A phenylalanine lodged among prolines in a loop is the most distinctive residue of this site on the probable Fe(2+)-trafficking protein. Beside it, helices offer a mix of polar, charged and hydrophobic side chains.

The target sequence: MSRTVFCRKHQQELEGLERPPFPGPAGEDVFNNISRQAWDEWTAHQTRLINEKRLNTMDKEARKYLTEQRTKFLSGDDYDKAEGYVPEKN

The starting binder, a nanobody: QVQLQESGGGLVQAGGSLRLSCAASGGIFRLYDMAWFRQAPGKAREFAAGISGSDGSTDYEDSVKGRFTISRDNAKNTMYLQMNSLKPEDTAVYYCAAGTSIDTDNLGYEGAYNYWGKGTQVTVSS

Structure prediction before any mutation:
């Protein structure tokens, strides 16, 4: 069994990531507080947002949008799922 | 869900060449940063080569620069590693990895990759 964390998103002890998914305080926060399951769910969702909205990930506005969406998705609130905020179209 | 399958490994004499392939299914291939990591017996897994999904830029571990070339074919959902001038120290299991990250430019950062293949063995005899 890999390391476990108390996952903020799913509110239970779950398998954690083996290392921060990116450097810096935000990456450390994910490492300590977000399960592998929640992180994989987020990255799949991020990919769909990029494709559906035709985002250029080198664009600062697109990166800001995606960072804001990550915060909402991982907040422990299930409102994105219940609210249906993820755009259905490009 | 992205699935990755490596192929092209095998036994080769020192000085020889191999071409590894990594076929991806699921997800949206063109959006992924892709990389090859390798793990020699008794050693930690280390970065070998990476290629960005956003601009196609590449990066290589110093010991393989000039000998290995990473490339991708988005129409075939496949990444390749051309390995020339192989040395016995290149002997390892080679893993294909994929991820999407907007928070690091370092293609060699293992934590940025969500999806991994099972690996293909490369053995270089002297």
């Amino acid at each position: 069994m890999s390391r476990t964390v108390f996952c903020r998103k799913h509110q239970q002890e779950l398998e954690g990531l083996e290392r921060p998914p990116f450097p810096g305080p935000a990456g450390e926060d994910v490492f300590n507080n977000i399960s592998r399951q929640a992180w994989d769910e987020w990255t799949a969702h991020q990919t769909r947002l990029i494709n559906e909205k035709r985002l250029n990930t080198m664009d600062k506005e697109a990166r800001k949008y995606l960072t804001e969406q990550r915060t909402k998705f991982l907040s422990g609130d299930d409102y994105d799922k219940a609210e249906g905020y993820v755009p259905e179209k490009n | 869900q992205v699935q990755l399958q490596e192929s092209g490994g095998g036994l080769v004499q020192a000085g020889g060449s191999l071409r590894l392939s990594c076929a991806a299914s699921g997800g949206i291939f063109r959006l992924y940063d892709m990389a090859w990591f390798r793990q020699a017996p008794g050693k930690a897994r280390e970065f070998a080569a990476g290629i960005s999904g956003s601009d196609g830029s590449t990066d290589y571990e110093d010991s393989v620069k000039g000998r290995f070339t990473i490339s991708r074919d988005n129409a075939k959902n496949t990444m390749y590693l051309q390995m020339n001038s192989l040395k016995p120290e290149d002997t390892a299991v080679y893993y294909c990895a994929a991820g999407t990250s907007i928070d690091t430019d370092n293609l060699g950062y293992e934590g940025a990759y969500n999806y991994w293949g099972k690996g293909t063995q490369v053995t270089v005899s002297s």

All structures and binding effects here are model predictions, and experiments might show something different. Numbering runs sequentially along each chain, without an antibody scheme. Each variant is made from the running best, initially the starting binder, which meets the target through its loops CDR1, CDR2 and CDR3.

Problem: Does T100K+Y115V, in the binder's CDR3, leave binding intact?

Solution: No, it greatly impairs predicted binding. Binder T100 hydrogen-bonds to target Q46 and T47, while Y115 only grazes the same helix. The variant cannot be placed reliably, so its contacts are unknown. A long, charged lysine may fit poorly against the helix, but either replacement could be responsible.

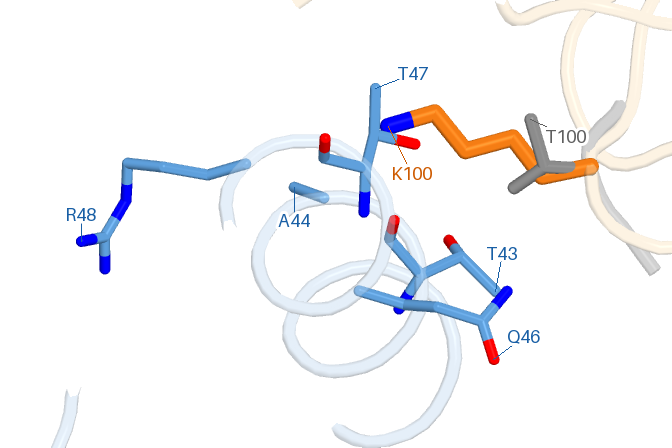
T100K laid onto the earlier pose near target Q46 and T47, with the old side chain gray, the new one orange and target residues blue. These views use one predicted model apiece and draw its polar contacts as dashes; the text follows the consensus of the predictions, so the two can differ.

Problem: With Y109E in CDR3, does the binder become less sticky toward the target?

Solution: Yes, it is predicted to be far less sticky. The tyrosine rests on target P20, P21 and F22 and hydrogen-bonds to the P20 backbone. With glutamate, no trustworthy arrangement emerges. Prolines and phenylalanine pair well with aromatic rings, for which a carboxylate is probably a poor substitute.

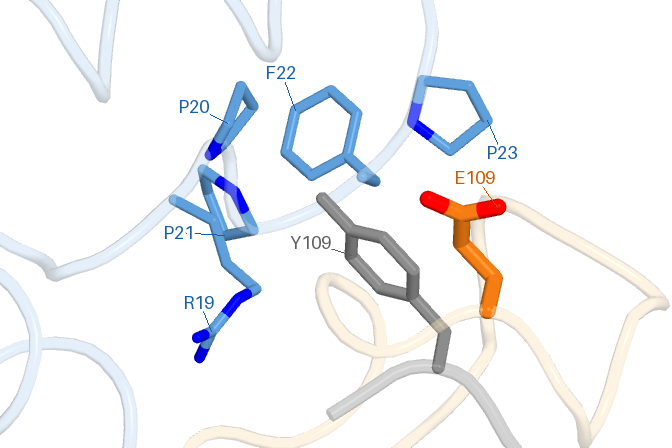
Y109E beside the target loop from R19 to P23.

Problem: Would I28S, in CDR1, bind more weakly than the running best, or more strongly?

Solution: More weakly, by prediction. The isoleucine lies against target T47 and N51, whereas serine keeps no lasting contact, probably because it is too short. Binder Y32 picks up contacts with target T47, but binder N114 loses its hydrogen bond to target D40.

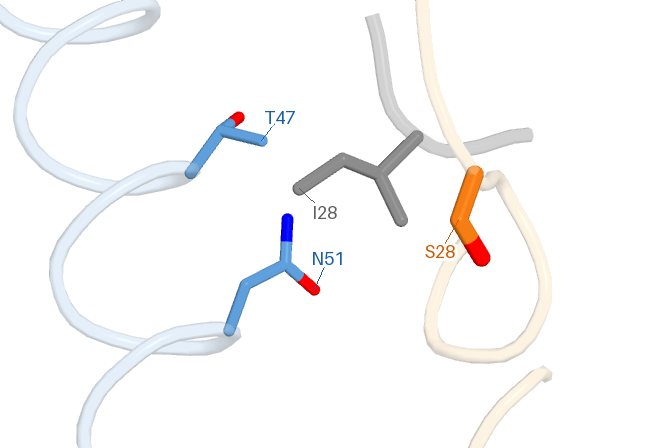
I28S with target T47 and N51.

Problem: Is the N114I+Y115F version, altered in CDR3, a better binder than the running best?

Solution: No, it is modelled as a poorer binder. Binder N114 hydrogen-bonds to target D40 and T43; isoleucine touches target W39 and T43, but its side chain cannot form such bonds. Binder F115 stays peripheral, and binder R45 comes near the like-charged target R19. The lost bonds are a plausible cause, though the replacements are not separated.

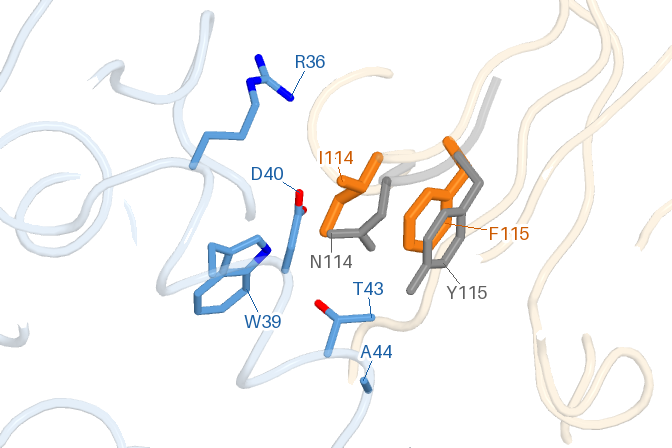
N114I+Y115F near target W39, D40, T43 and A44.

Problem: Does Y109F improve complementarity at the interface?

Solution: No, predicted binding worsens. The ring still meets the target loop, now at P21, F22 and P23, but the hydrogen bond to the P20 backbone disappears with the hydroxyl. Other contacts shift too, including the loss of binder N114's bond to target D40. This position appears to want both ring and hydroxyl.

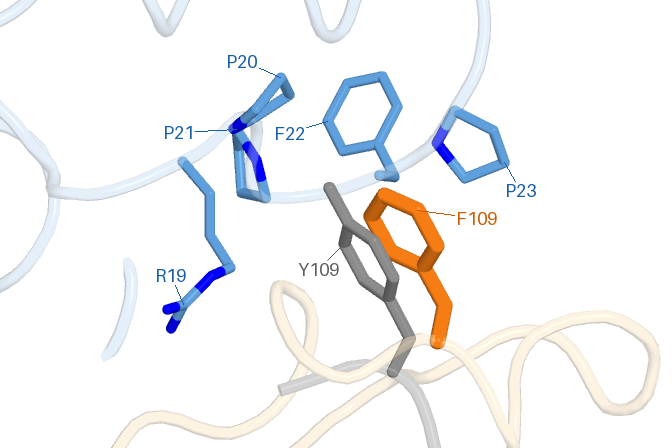
Y109F against target P20, P21, F22 and P23.

Problem: Is T100H+I102L, in CDR3, favourable or unfavourable for binding?

Solution: Neither; the prediction looks neutral. Histidine gives up threonine's hydrogen bonds to target Q46 and T47 and leans on target I50. Leucine retains much of isoleucine's role, touching target T57 and L66 and keeping the backbone bond to target R63. Gains and losses may cancel, and the pair is not kept.

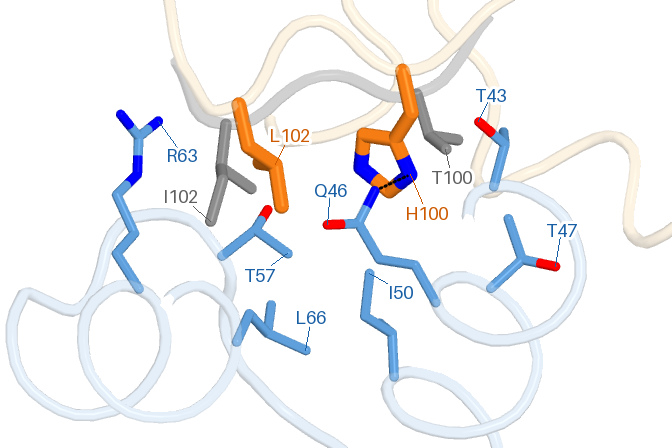
T100H+I102L among target Q46, T47, I50, T57, R63 and L66.

Problem: Does Y32I, in CDR1, leave binding intact?

Solution: No, it is predicted to impair binding. The tyrosine only brushes target T47, and isoleucine makes no consistent contact. Binder N114 also loses its hydrogen bonds to target D40 and T43, so the ring may help position neighbouring CDR3.

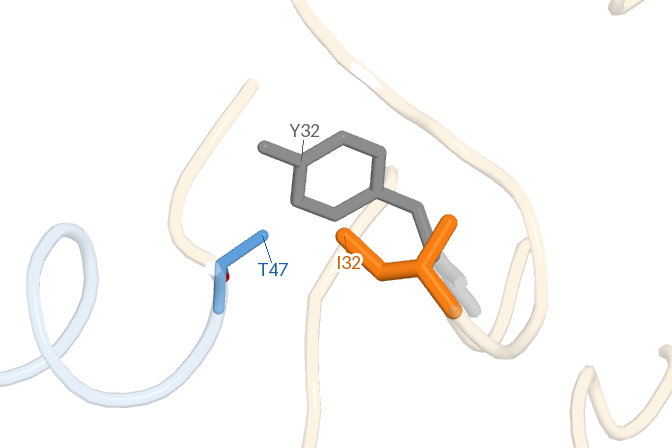
Y32I next to target T47.

Problem: With I102V+N114K, does the binder become less sticky?

Solution: Yes, much less sticky in the model. Binder I102 reaches target T57, R63 and L66, while the shorter valine reaches only T57. Lysine hydrogen-bonds to target T43 but merely touches D40. Binder T100's backbone bond to target Q46 and binder E110's salt bridge to target R19 also vanish, suggesting that the pair unsettles much of CDR3.

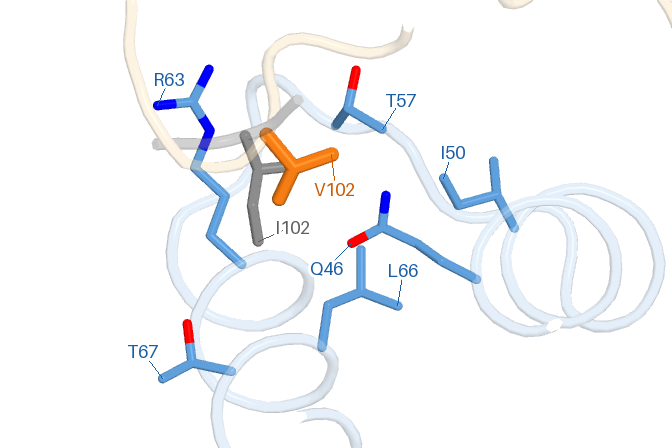
I102V with target T57, R63, L66 and T67.

Problem: Would I28L bind more weakly than the running best, or more strongly?

Solution: Probably neither; the two are computed to be roughly equal. Leucine covers target T47 and N51 as isoleucine does, so a hydrophobic side chain of this size seems sufficient. The starting binder remains the running best.

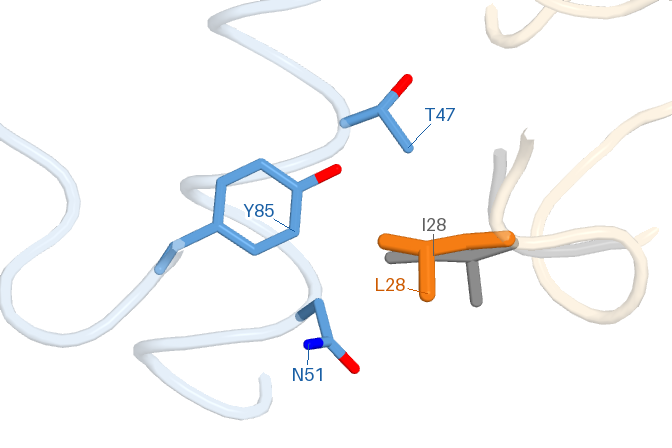
I28L near target T47, N51 and Y85.

Problem: Is the S52R version, altered in CDR2, a better binder than the running best?

Solution: Yes, it is predicted to be the better binder. Neither serine nor arginine holds a steady target contact here, although nearby binder D55 now meets target M58. The contacts do not clearly explain the gain. S52R is carried forward.

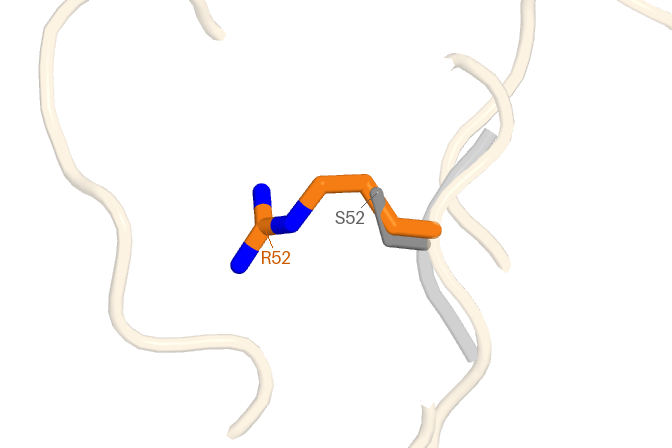
S52R, with no target residue close enough to be drawn.

Problem: Does T100L improve complementarity at the interface?

Solution: Yes, predicted binding improves. Threonine's hydrogen bonding to target Q46 gives way to leucine nestling against Q46 and I50. Binder Y32 also settles onto target T47, while binder D55 leaves target M58. Hydrophobic contact reaching I50 seems to more than repay the lost bonds, perhaps because leucine matches that surface better than polar histidine does. The running best now carries S52R+T100L.

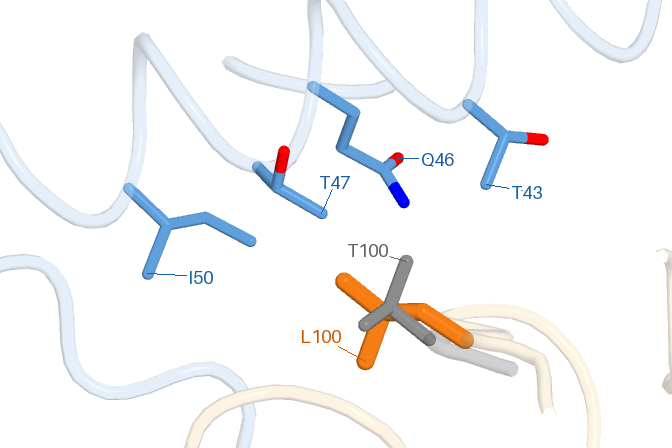
T100L against target T43, Q46, T47 and I50.

Problem: Is R30L+G111R, spanning CDR1 and CDR3, favourable or unfavourable for binding?

Solution: Strongly unfavourable, the model predicts. Binder R30 hydrogen-bonds to target N51, and binder G111 skims target R19, P20 and P21. The variant has no dependable placement. Leucine cannot supply that side-chain bond, and arginine may crowd the loop or repel R19, but neither effect is isolated.

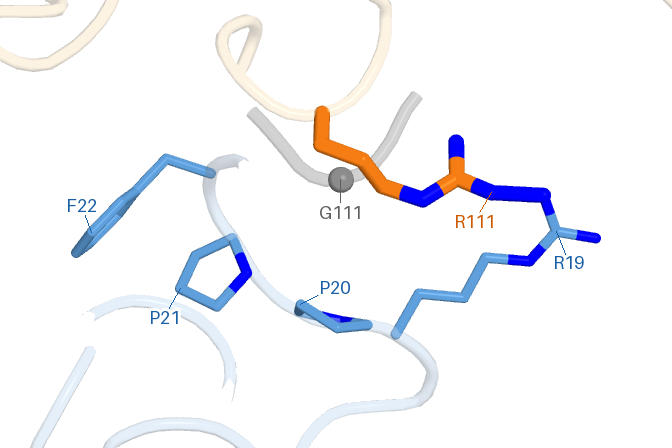
G111R beside target R19, P20, P21 and F22.

Problem: Does I28E+G111R leave binding intact?

Solution: No, it severely impairs modelled binding. Glutamate gives up isoleucine's hold on target T47 and scarcely reaches N51, while arginine only grazes target P20 and P21. Binder Y32 loses its packing and binder N114 its hydrogen bonds. Both variants containing G111R fare badly, which casts suspicion on it, though each also alters a CDR1 contact.

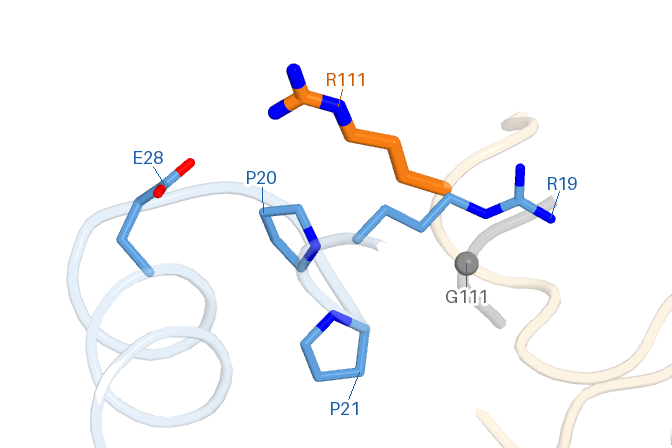
G111R with target R19, P20, P21 and E28.

Problem: With D105F+N114Y in CDR3, does the binder become less sticky?

Solution: Yes, it is expected to be far less sticky. Binder D105 forms a salt bridge with target R63, and binder N114 bonds to target D40 and T43. The variant yields no reliable complex to inspect. Bulky rings probably suit one or both of these small, polar positions poorly.

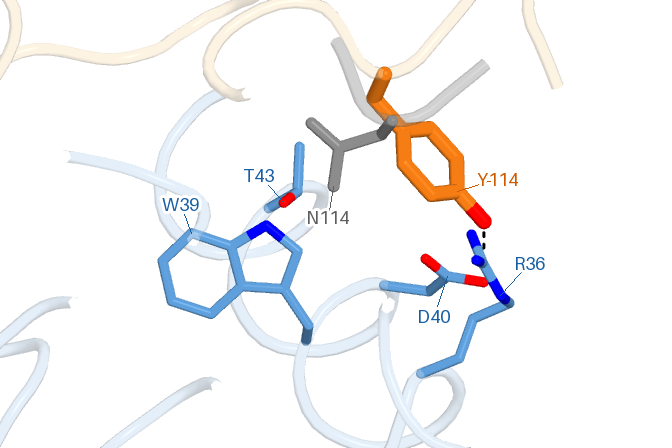
N114Y near target R36, W39, D40 and T43.

Problem: Would Y32R bind more weakly than the running best, or more strongly?

Solution: More weakly, according to the prediction. Tyrosine's packing against target T47 is exchanged for a hydrogen bond from arginine. That bond may not repay the loss of a flat ring and the cost of restraining a flexible, charged chain.

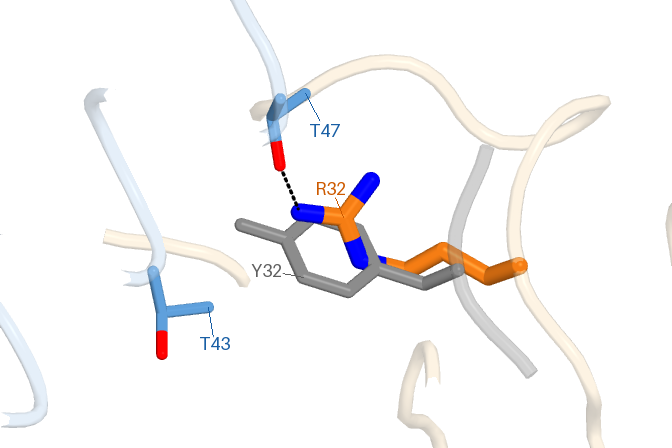
Y32R beside target T43 and T47.

Problem: Is the Y32L version a better binder than the running best?

Solution: No, it is computed to be poorer. Leucine does not maintain tyrosine's contact with target T47, and binder L100 slips off target Q46. Since isoleucine, arginine and leucine all fall short, tyrosine's shape probably matters more than hydrophobicity alone.

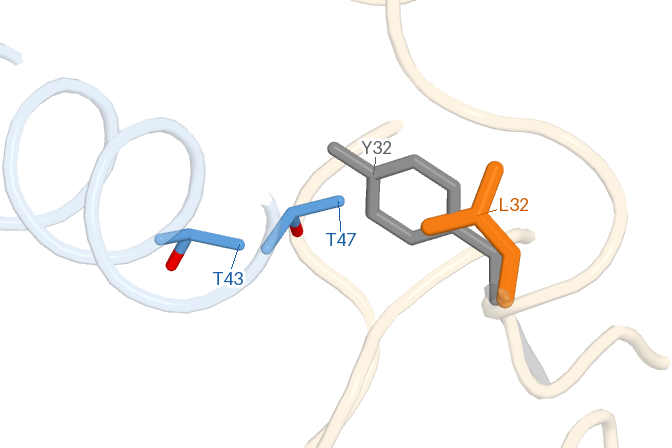
Y32L beside target T43 and T47.

Problem: Does L31I+S54A, spanning CDR1 and CDR2, improve complementarity at the interface?

Solution: Yes, modelled binding improves. Isoleucine touches target T47, I50 and N51, as leucine does. Alanine sits against target M58, which serine only brushes. A methyl group plausibly suits methionine better, but the altered branching at binder position 31 could contribute too. Both replacements are kept.

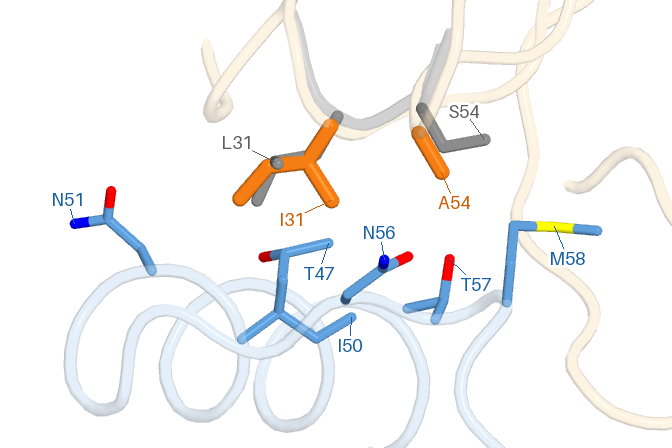
L31I+S54A with target T47, I50, N51, T57 and M58.

The best design overall carries L31I+S52R+S54A+T100L. It is predicted to bind far better than the start, with a confidently modelled interface in which binder R52 now also touches target M58.

Its sequence: QVQLQESGGGLVQAGGSLRLSCAASGGIFRIYDMAWFRQAPGKAREFAAGIRGADGSTDYEDSVKGRFTISRDNAKNTMYLQMNSLKPEDTAVYYCAAGLSIDTDNLGYEGAYNYWGKGTQVTVSS

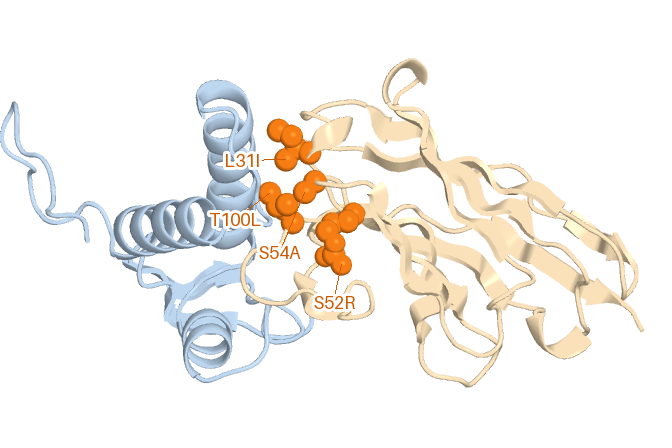
The whole final complex, with the target pale blue, the binder pale orange and side chains that differ from the start as orange spheres.

Against this target, the predictions favour hydrophobic cover for the helix bearing Q46, T47, I50 and N51: leucine at binder position 100, isoleucine or leucine at 28, and tyrosine at 32. They also favour binder I31 together with a small, nonpolar A54, which joins binder R52 at target M58. The target's proline-rich loop prefers binder Y109, with both ring and hydroxyl, while binder I102 fills the patch around target T57 and L66.

Around these, the favoured design retains salt bridges from binder D103, D105 and E110 to target R70, R63 and R19, respectively. It also keeps hydrogen bonds from binder R30 to target N51 and from binder N114 to target D40 and T43. The predictions argue against replacing binder Y32 or Y109, or shrinking I28 to serine. Less certainly, because they appear only in pairs, they also discourage lysine at binder position 100, valine at 102, arginine at 111, and the loss of R30, D105 or N114.